# Reading a nanobody interface on DinB, mutant by mutant

The target was damage-inducible protein DinB from the Bacteroidota/Chlorobiota group of bacteria, or possibly one domain of it. The site spanned helices and neighbouring loops, offering a mix of hydrophobic side chains, charged residues and clustered histidines.

Target sequence: MKEHFLKLFEYNNWANNKILEIILKENDFPQIALKYFSHLLIAEKTWMVRIKSKEVPSNDFWPEISKNEFRELINKNINEYLELINNSNDKLFDEKIKYKTSKGIEFDSTLKDILTHISMHSMYHRGQVNTALRNSGLEPVNIDFITYTRI

Starting nanobody sequence: QVQLVESGGGLVQAGGSLRLSCAASESLDSIYLMGWFRQAPGPEREFVATIVPSNGKTYYRNSVKGRFTISRDNAKNTVYLQMNNMKPEDTAVYYCAAFTLDEETDDNLEDYWGQGTQVTVSS

The predicted pose of the binder on its target:
């Protein structure tokens, strides 16, 4: 289970950096694509706070993030997730984590379900980034997981 | 559900002006991002200008900066695109779009599109 999550989160980092490359290159990078990218990175950060059983500091899940701030956020997120996964084991992956949603409602979920959710959630929103790129006259980025496994 | 009603398209000579309007069926306070996209024959749709209705912050495609101005009237739930010094390359179908937060999850934007209005710039 550890090796699988390491691969998923290394992929997540690779895909986020592919999008960042376009953000830094394009003068006309569309605002709606930036909003989706900001959101997925903030969700990654927010879930780490929840995993640590800490109070989420902000209800703004759609913040405006500068181009320079994206790199720092990507790097901080991946470093924290890789550290968490490397220090985990099958028992810890099955442990339930209690957390509150942005609306204050309590749930619990296993660590493995949370990590799976984060991987899927980020890929879902990267798909919306690509849709926004296409709708704005830019080429979408090939960020398919299977493409990554062939490198 | 947000419905968008566009008006103000038509034919204009190069160097002329047009003003597009987009009335939303809901308060602009419930709209996260709103603006204009255009599609000419052949090429894909492209972003033109967007506005954040809550604070009035605006974003423009570089090719329209200084010529086009997006604005809002929150009392009328309406966004405007003032297009000045128009050029033949501005010829396209112009679409109004609105993006709202998904009230159930806080996790998605829902997009709503107008039917489009033709803008034609003649030489």
């Amino acid at each position: 289970m550890k090796e699988h999550f390491l691969k998923l989160f290394e992929y997540n980092n690779w895909a986020n950096n592919k999008i960042l490359e376009i953000i830094l290159k394009e003068n006309d990078f569309p605002q709606i694509a930036l909003k989706y990218f900001s959101h997925l990175l903030i969700a990654e950060k927010t879930w780490m706070v929840r995993i640590k059983s800490k109070e989420v500091p902000s209800n703004d899940f759609w913040p405006e993030i500068s181009k320079n701030e994206f790199r720092e956020l990507i790097n901080k997120n991946i470093n924290e997730y890789l550290e968490l996964i490397n220090n985990s084991n099958d028992k810890l992956f099955d442990e339930k984590i209690k957390y509150k949603t942005s609306k204050g409602i309590e749930f619990d979920s296993t660590l493995k379900d949370i990590l799976t959710h984060i991987s899927m959630h980020s890929m879902y929103h990267r798909g919306q980034v690509n849709t926004a790129l296409r709708n704005s006259g830019l080429e979408p980025v090939n960020i398919d997981f299977i493409t990554y496994t062939r490198i | 559900q947000v419905q968008l009603v566009e008006s103000g398209g038509g034919l204009v000579q190069a160097g002329g002006s047009l003003r597009l309007s987009c009335a939303a069926s809901e308060s602009l306070d419930s709209i996260y991002l709103m603006g204009w996209f255009r599609q000419a024959p052949g090429p894909e749709r492209e972003f033109v200008a967007t506005i954040v209705p809550s604070n009035g912050k605006t974003y423009y495609r570089n090719s329209v900066k200084g010529r086009f101005t997006i604005s809002r009237d929150n009392a009328k739930n309406t966004v405007y695109l003032q297009m000045n010094n128009m050029k033949p390359e501005d010829t396209a179908v112009y679409y109004c779009a609105a993006f709202t937060l998904d009230e159930e999850t806080d996790d998605n934007l829902e997009d709503y599109w107008g039917q489009g209005t033709q803008v034609t710039v003649s030489s």

All structures and binding effects described here were predicted by computation, and nothing was measured. Residues are numbered sequentially along each chain, without an antibody numbering scheme.

The starting nanobody touched DinB with all three of its binding loops, CDR1, CDR2 and CDR3, and with parts of its framework. A script made each mutant from the running best, which at first was this starting design.

## The binder's CDR3 loop and Tyr59

The first mutant combined Tyr59→His, Asp107→Phe and Leu109→Ile, and it underperformed the starting design in silico. In CDR2, the binder's Tyr59 had rested against the target's Gln31 and hydrogen bonded to Glu64. In CDR3, Asp107 had hydrogen bonded to the target's His39, His121 and His125, while Leu109 lay against the target's Tyr36 and Trp62. A phenylalanine side chain cannot replace those hydrogen bonds, but the mutant had no reliable pose and no single mutation could be blamed.

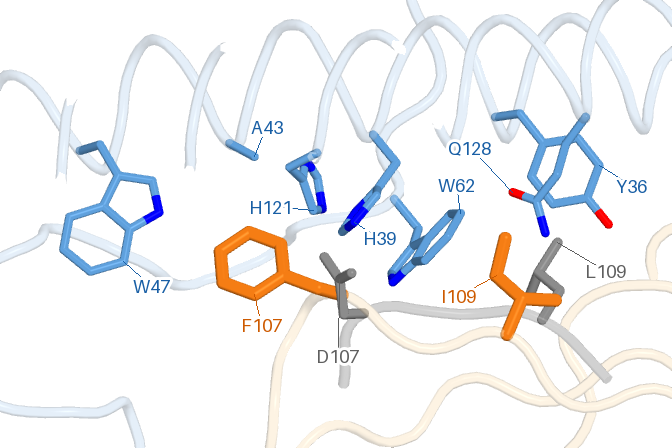
Asp107→Phe and Leu109→Ile near the target's Tyr36, His39, Trp62 and His121, with old side chains in gray, new ones in orange and target residues in blue. Dashes in these pictures mark polar contacts in a single prediction; the text follows the consensus of the predictions, so the two can differ.

With Leu101→Phe and Leu109→Pro, predicted binding was weaker. Both CDR3 leucines had leaned on the target's Trp62, and the backbone of Leu109 had hydrogen bonded to the target's Tyr36. The mutant could not be placed with confidence. Proline restricts the backbone and phenylalanine needs more room than leucine, so either might have disturbed the loop.

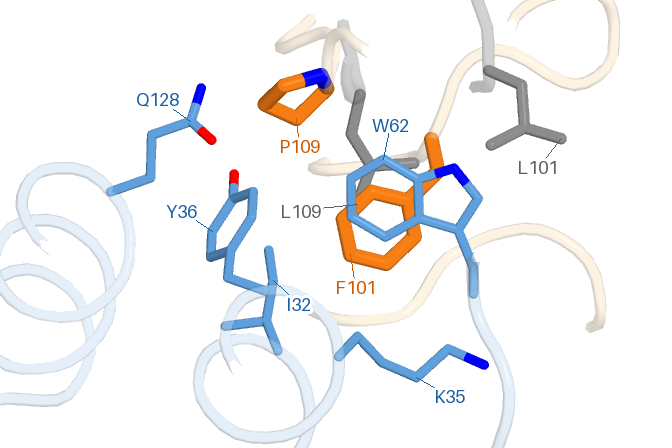
Leu101→Phe and Leu109→Pro beside the target's Ile32, Lys35, Tyr36 and Trp62.

Tyr59→His, now on its own, gave what was expected to be a weaker binder, leaving the starting design in place. No trustworthy pose emerged to show the new contacts. Histidine is shorter than tyrosine, so it may have been unable to cover the target's Gln31 while also reaching a polar partner such as Glu64.

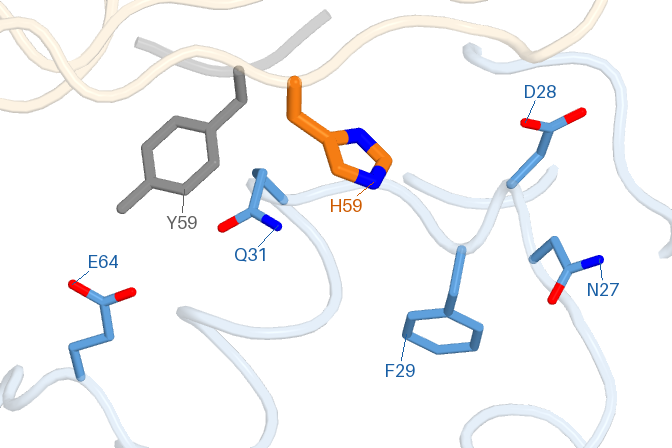
Tyr59→His with the target's Asp28, Phe29, Gln31 and Glu64.

## Aromatic rings facing the target's Gln31, Ile32 and Lys35

The pair Tyr32→Asp and Phe99→Tyr was expected to hurt binding. The binder's Tyr32, in CDR1, had both packed and hydrogen bonded with the target's Lys35 and Trp62, while Phe99, in CDR3, covered the target's Ile32. Aspartate might seem a natural partner for lysine, but it gives up the ring's broad surface. With an uncertain pose and two simultaneous mutations, that explanation remained tentative.

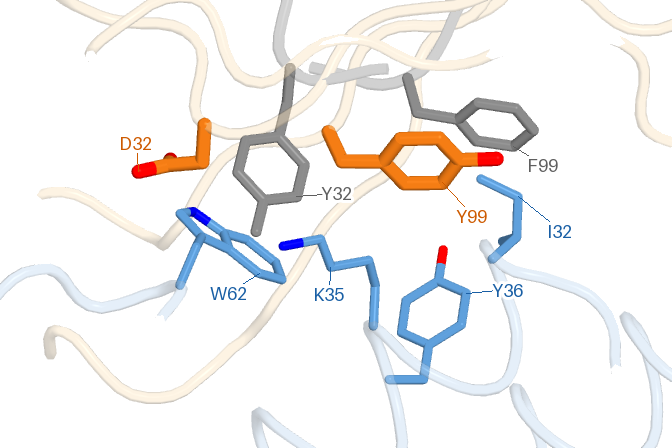
Tyr32→Asp and Phe99→Tyr next to the target's Ile32, Lys35, Tyr36 and Trp62.

Phe99→Trp outperformed the starting design in silico and became the running best. Tryptophan sat on the target's Ile32 just as phenylalanine had, and its larger ring system plausibly covered that hydrophobic side chain more fully. Elsewhere, the binder's framework residue Arg61 gained a salt bridge to the target's Asp28, which may also have contributed.

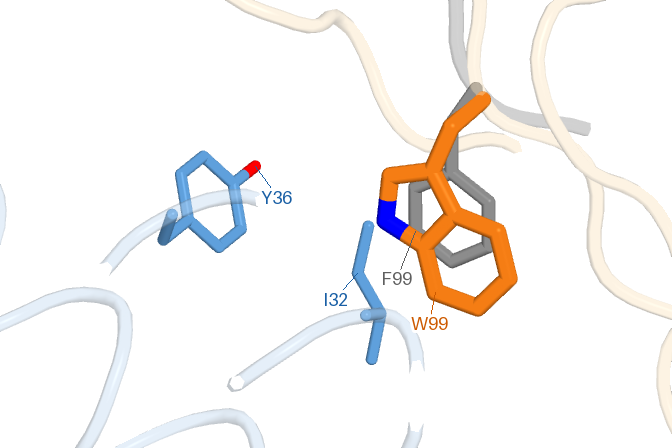
Phe99→Trp alongside the target's Ile32 and Tyr36.

On this new background, Tyr59→Asn made predicted binding far weaker. The mutation removed the ring that had lain against the target's Gln31 and the hydroxyl that had reached Glu64, and no dependable pose remained. Asparagine and histidine can both form hydrogen bonds, so their results together suggested that polarity could not make up for tyrosine's length and surface.

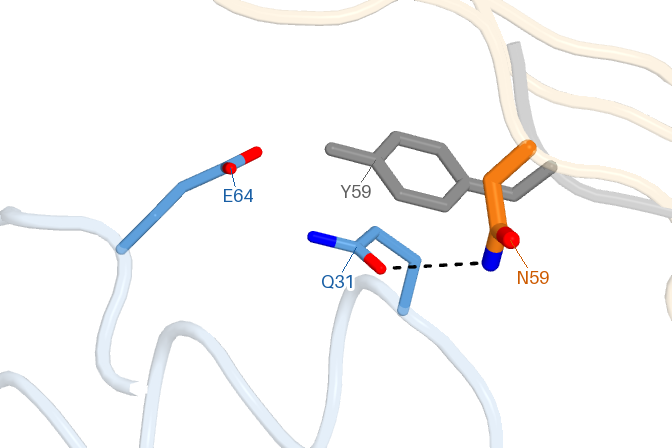
Tyr59→Asn near the target's Gln31 and Glu64.

A mutant carrying Ser54→Arg, Trp99→Tyr and Glu104→Asp underperformed in silico and was set aside. Position 54, in CDR2, had no lasting contact before or after. Tyr99 still touched the target's Ile32, though with a smaller ring, and Asp104 lacked the backbone hydrogen bond that Glu104 had made to the target's Lys103. Either CDR3 change could have accounted for the decline.

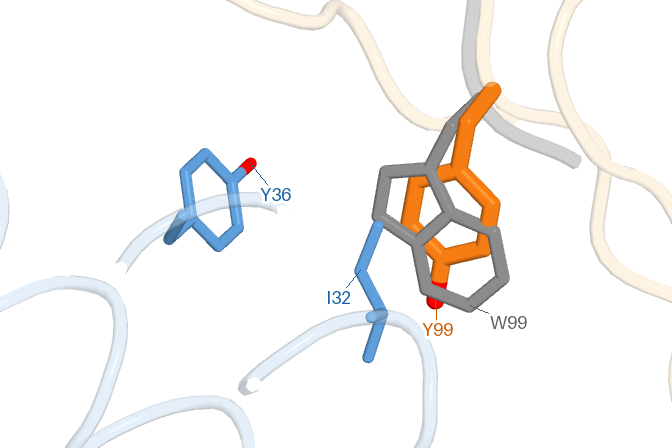
Trp99→Tyr with the target's Ile32 and Tyr36.

Tyr32→Phe was expected to help, and it joined Trp99 in the running best. Removing the hydroxyl cost the hydrogen bonds to the target's Lys35 and the backbone of Trp62, but the ring stayed against both residues. The binder's Glu44 also gained a salt bridge to the target's Arg134. Packing therefore seemed to be what mattered here, perhaps because an interfacial hydrogen bond does not always repay the cost of taking a hydroxyl out of water.

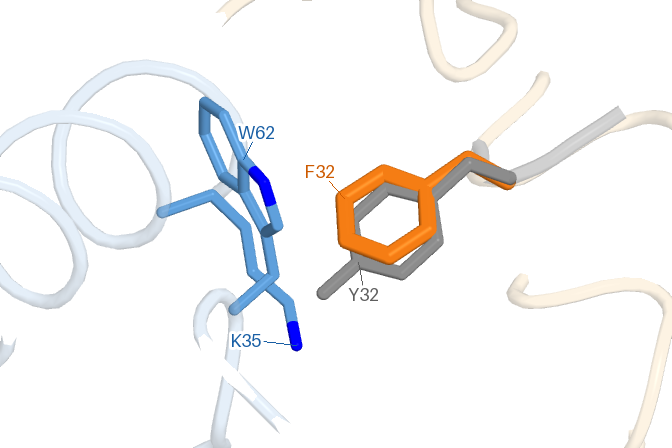
Tyr32→Phe beside the target's Lys35 and Trp62.

## The target's histidine cluster and the wider site

Together, Lys57→His, Tyr59→Lys and Asp107→Asn gave weaker predicted binding. His57 replaced a salt bridge to the target's Glu64 with a hydrogen bond, while Lys59 kept touching the target's Gln31 but made no bond to Glu64. Asn107 preserved aspartate's contacts with the histidines, without its charge. Elsewhere, the binder's Thr50 gained a hydrogen bond to Gln31, and its Phe37 left the target's Asn135. The visible losses lay outside CDR3, although the missing charge could also have mattered.

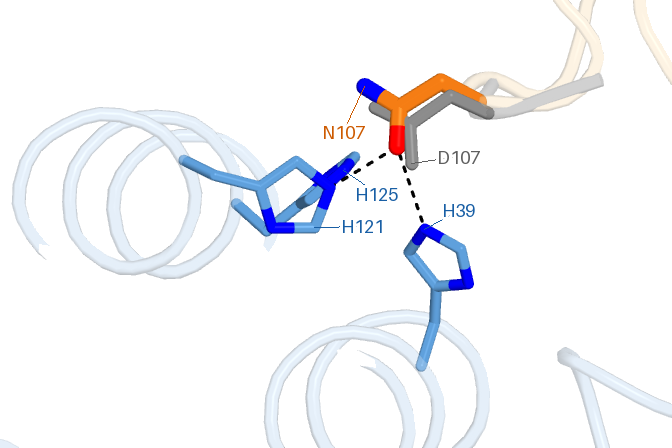
Asp107→Asn among the target's His39, His121 and His125.

The Trp99→Asp mutant was expected to be a much weaker binder. It put a small, charged side chain where a broad ring had covered the target's Ile32, and its pose was unreliable. Because a carboxylate is costly to bury against hydrocarbon, the result supported the idea that position 99 needed a large nonpolar surface.

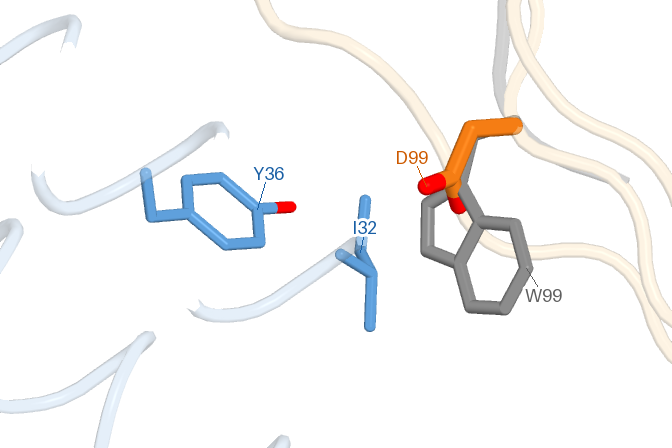
Trp99→Asp laid onto the earlier design's pose, near the target's Ile32 and Tyr36.

Asp107→Thr underperformed by a wide margin in silico. Aspartate had been hydrogen bonded to the target's His39, His121 and His125, whereas the mutant settled into no convincing arrangement. Threonine is polar, but it is uncharged and branches close to the backbone. Since asparagine had kept these contacts, the shape and reach it shares with aspartate were probably important.

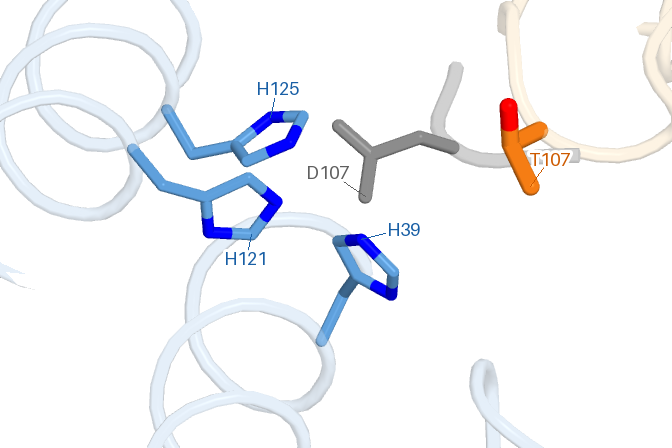
Asp107→Thr overlaid on the earlier design's pose, with the target's His39, His121 and His125.

Combining Tyr59→Phe, Asp106→Gly and Asn108→Thr was expected to hurt. Phe59 stayed against the target's Gln31 but could not hydrogen bond to Glu64. Thr108 only grazed the target's Trp62, Tyr124 and Gln128, whereas Asn108 had hydrogen bonded to Tyr124 and Gln128. The binder's Glu44 also lost its salt bridge. Gly106 made a backbone hydrogen bond to Trp62, which Asp106 had merely brushed in the running best, but this apparently did not offset the losses.

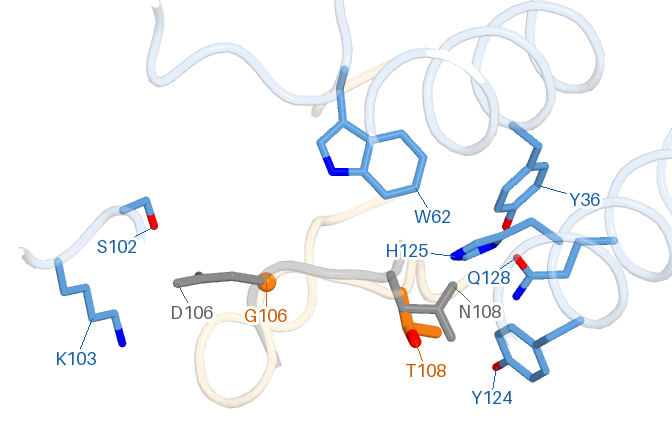
Asn108→Thr and Asp106→Gly near the target's Trp62, Ser102, Tyr124 and Gln128.

For Leu33→Tyr with Asp106→Ile, predicted binding was far weaker, so the running best still carried only Phe32 and Trp99 as changes. The binder's Leu33, in CDR1, had nestled against the target's Gln31 and Ile32, while Asp106 lightly touched the target's Trp62, Ser102 and Lys103. Tyrosine may have crowded the helix, or branched isoleucine may have strained CDR3. Without a credible pose, the contacts could not settle the matter.

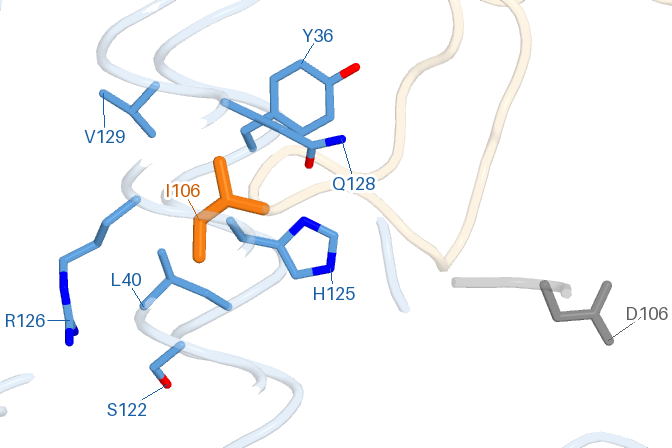
Asp106→Ile placed on the earlier design's pose, with the target's Tyr36, Leu40, His125 and Gln128.

## CDR2 and the surface around the target's Trp62

Val52→Glu with Asp111→Ala gave what was expected to be a stronger binder, and both mutations were carried forward. In CDR2, Val52 had made no persistent contact, but Glu52 formed a salt bridge with the target's Lys35. There were costs: it sat near the like charge of the target's Glu64, the binder's Tyr59 lost its hydrogen bond to Glu64, and the binder's Phe37 lost contact with the target's Ser136. The salt bridge was a plausible source of the gain, though position 111, with no steady contact in either form, might have acted indirectly.

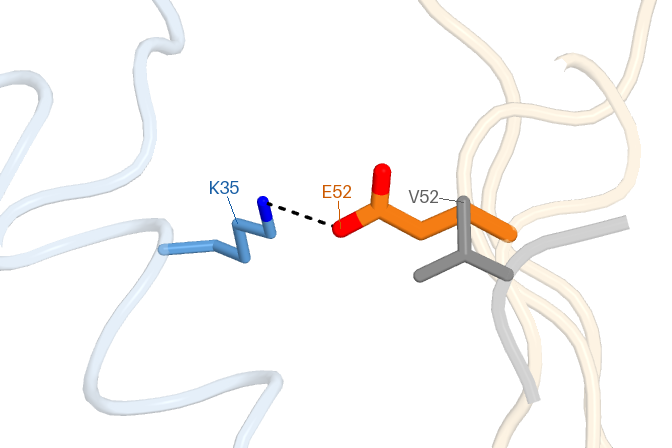
Val52→Glu next to the target's Lys35.

The combination of Ser54→Gly, Lys57→Tyr and Asp106→Asn outperformed the running best in silico and replaced it. Tyr57 packed against the target's Glu64 in place of lysine's salt bridge. Asn106 kept the backbone hydrogen bond that Asp106 was by then making to the target's Trp62, and position 54 still had no stable contact. The binder's Thr50 and Glu52 gained hydrogen bonds to the target's Gln31, as did Tyr59 to the backbone of the target's Phe29. CDR2 may have seated itself better, but no mutation could be credited alone.

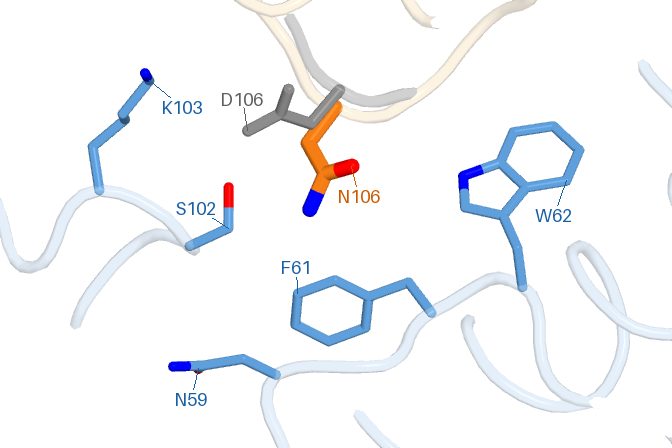
Asp106→Asn with the target's Phe61, Trp62, Ser102 and Lys103.

Leu109→Trp was expected to hurt severely and was not kept. Leucine had fitted against the target's Tyr36 and Trp62, while the mutant could not be positioned reliably. Tryptophan was probably too bulky for this space. Mutants containing isoleucine or proline here had also fallen behind, which was consistent with a preference for leucine's shape, although both carried other mutations.

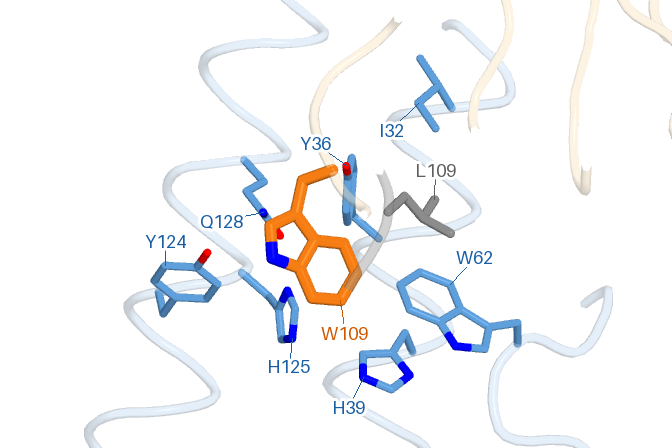
Leu109→Trp superimposed on the earlier design's pose, near the target's Tyr36, His39, Trp62 and Gln128.

## The interface as a whole

The best design overall carried Tyr32→Phe, Val52→Glu, Ser54→Gly, Lys57→Tyr, Phe99→Trp, Asp106→Asn and Asp111→Ala. Its predicted binding was far stronger than that of the starting nanobody, and its interface was modelled with confidence.

Final nanobody sequence: QVQLVESGGGLVQAGGSLRLSCAASESLDSIFLMGWFRQAPGPEREFVATIEPGNGYTYYRNSVKGRFTISRDNAKNTVYLQMNNMKPEDTAVYYCAAWTLDEETNDNLEAYWGQGTQVTVSS

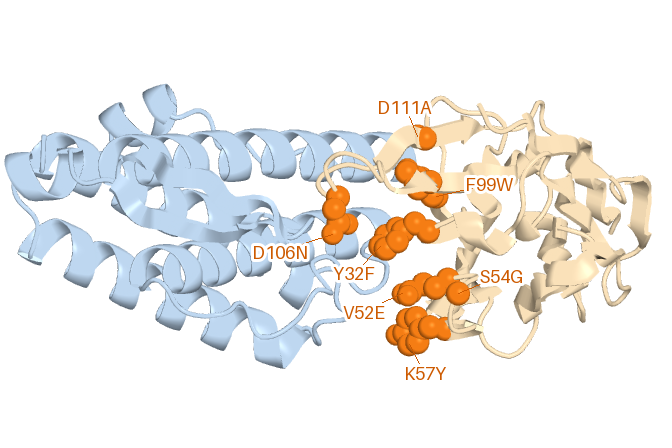
The final complex, with the target in pale blue, the binder in pale orange and side chains that differ from the start as orange spheres.

The predictions favored nonpolar side chains sized to each patch: tryptophan at binder position 99 over the target's Ile32, phenylalanine at 32 against the target's Lys35 and Trp62, and leucine at 109 against its Tyr36 and Trp62. The binder's Leu33 and Leu101 also stayed, though neither was tested alone.

For polar contacts, they favored the binder's Asp107 at the histidine cluster and Tyr59 beside the target's Gln31. With less certainty, since the evidence came from combined mutations, they also favored Asn108 facing the target's Tyr124 and Gln128, Glu52 opposite its Lys35, and Tyr57 against its Glu64. The clearest things to avoid, by these predictions, were a shorter polar side chain at binder position 59, a small charged one at 99, threonine at 107 and a bulky ring at 109.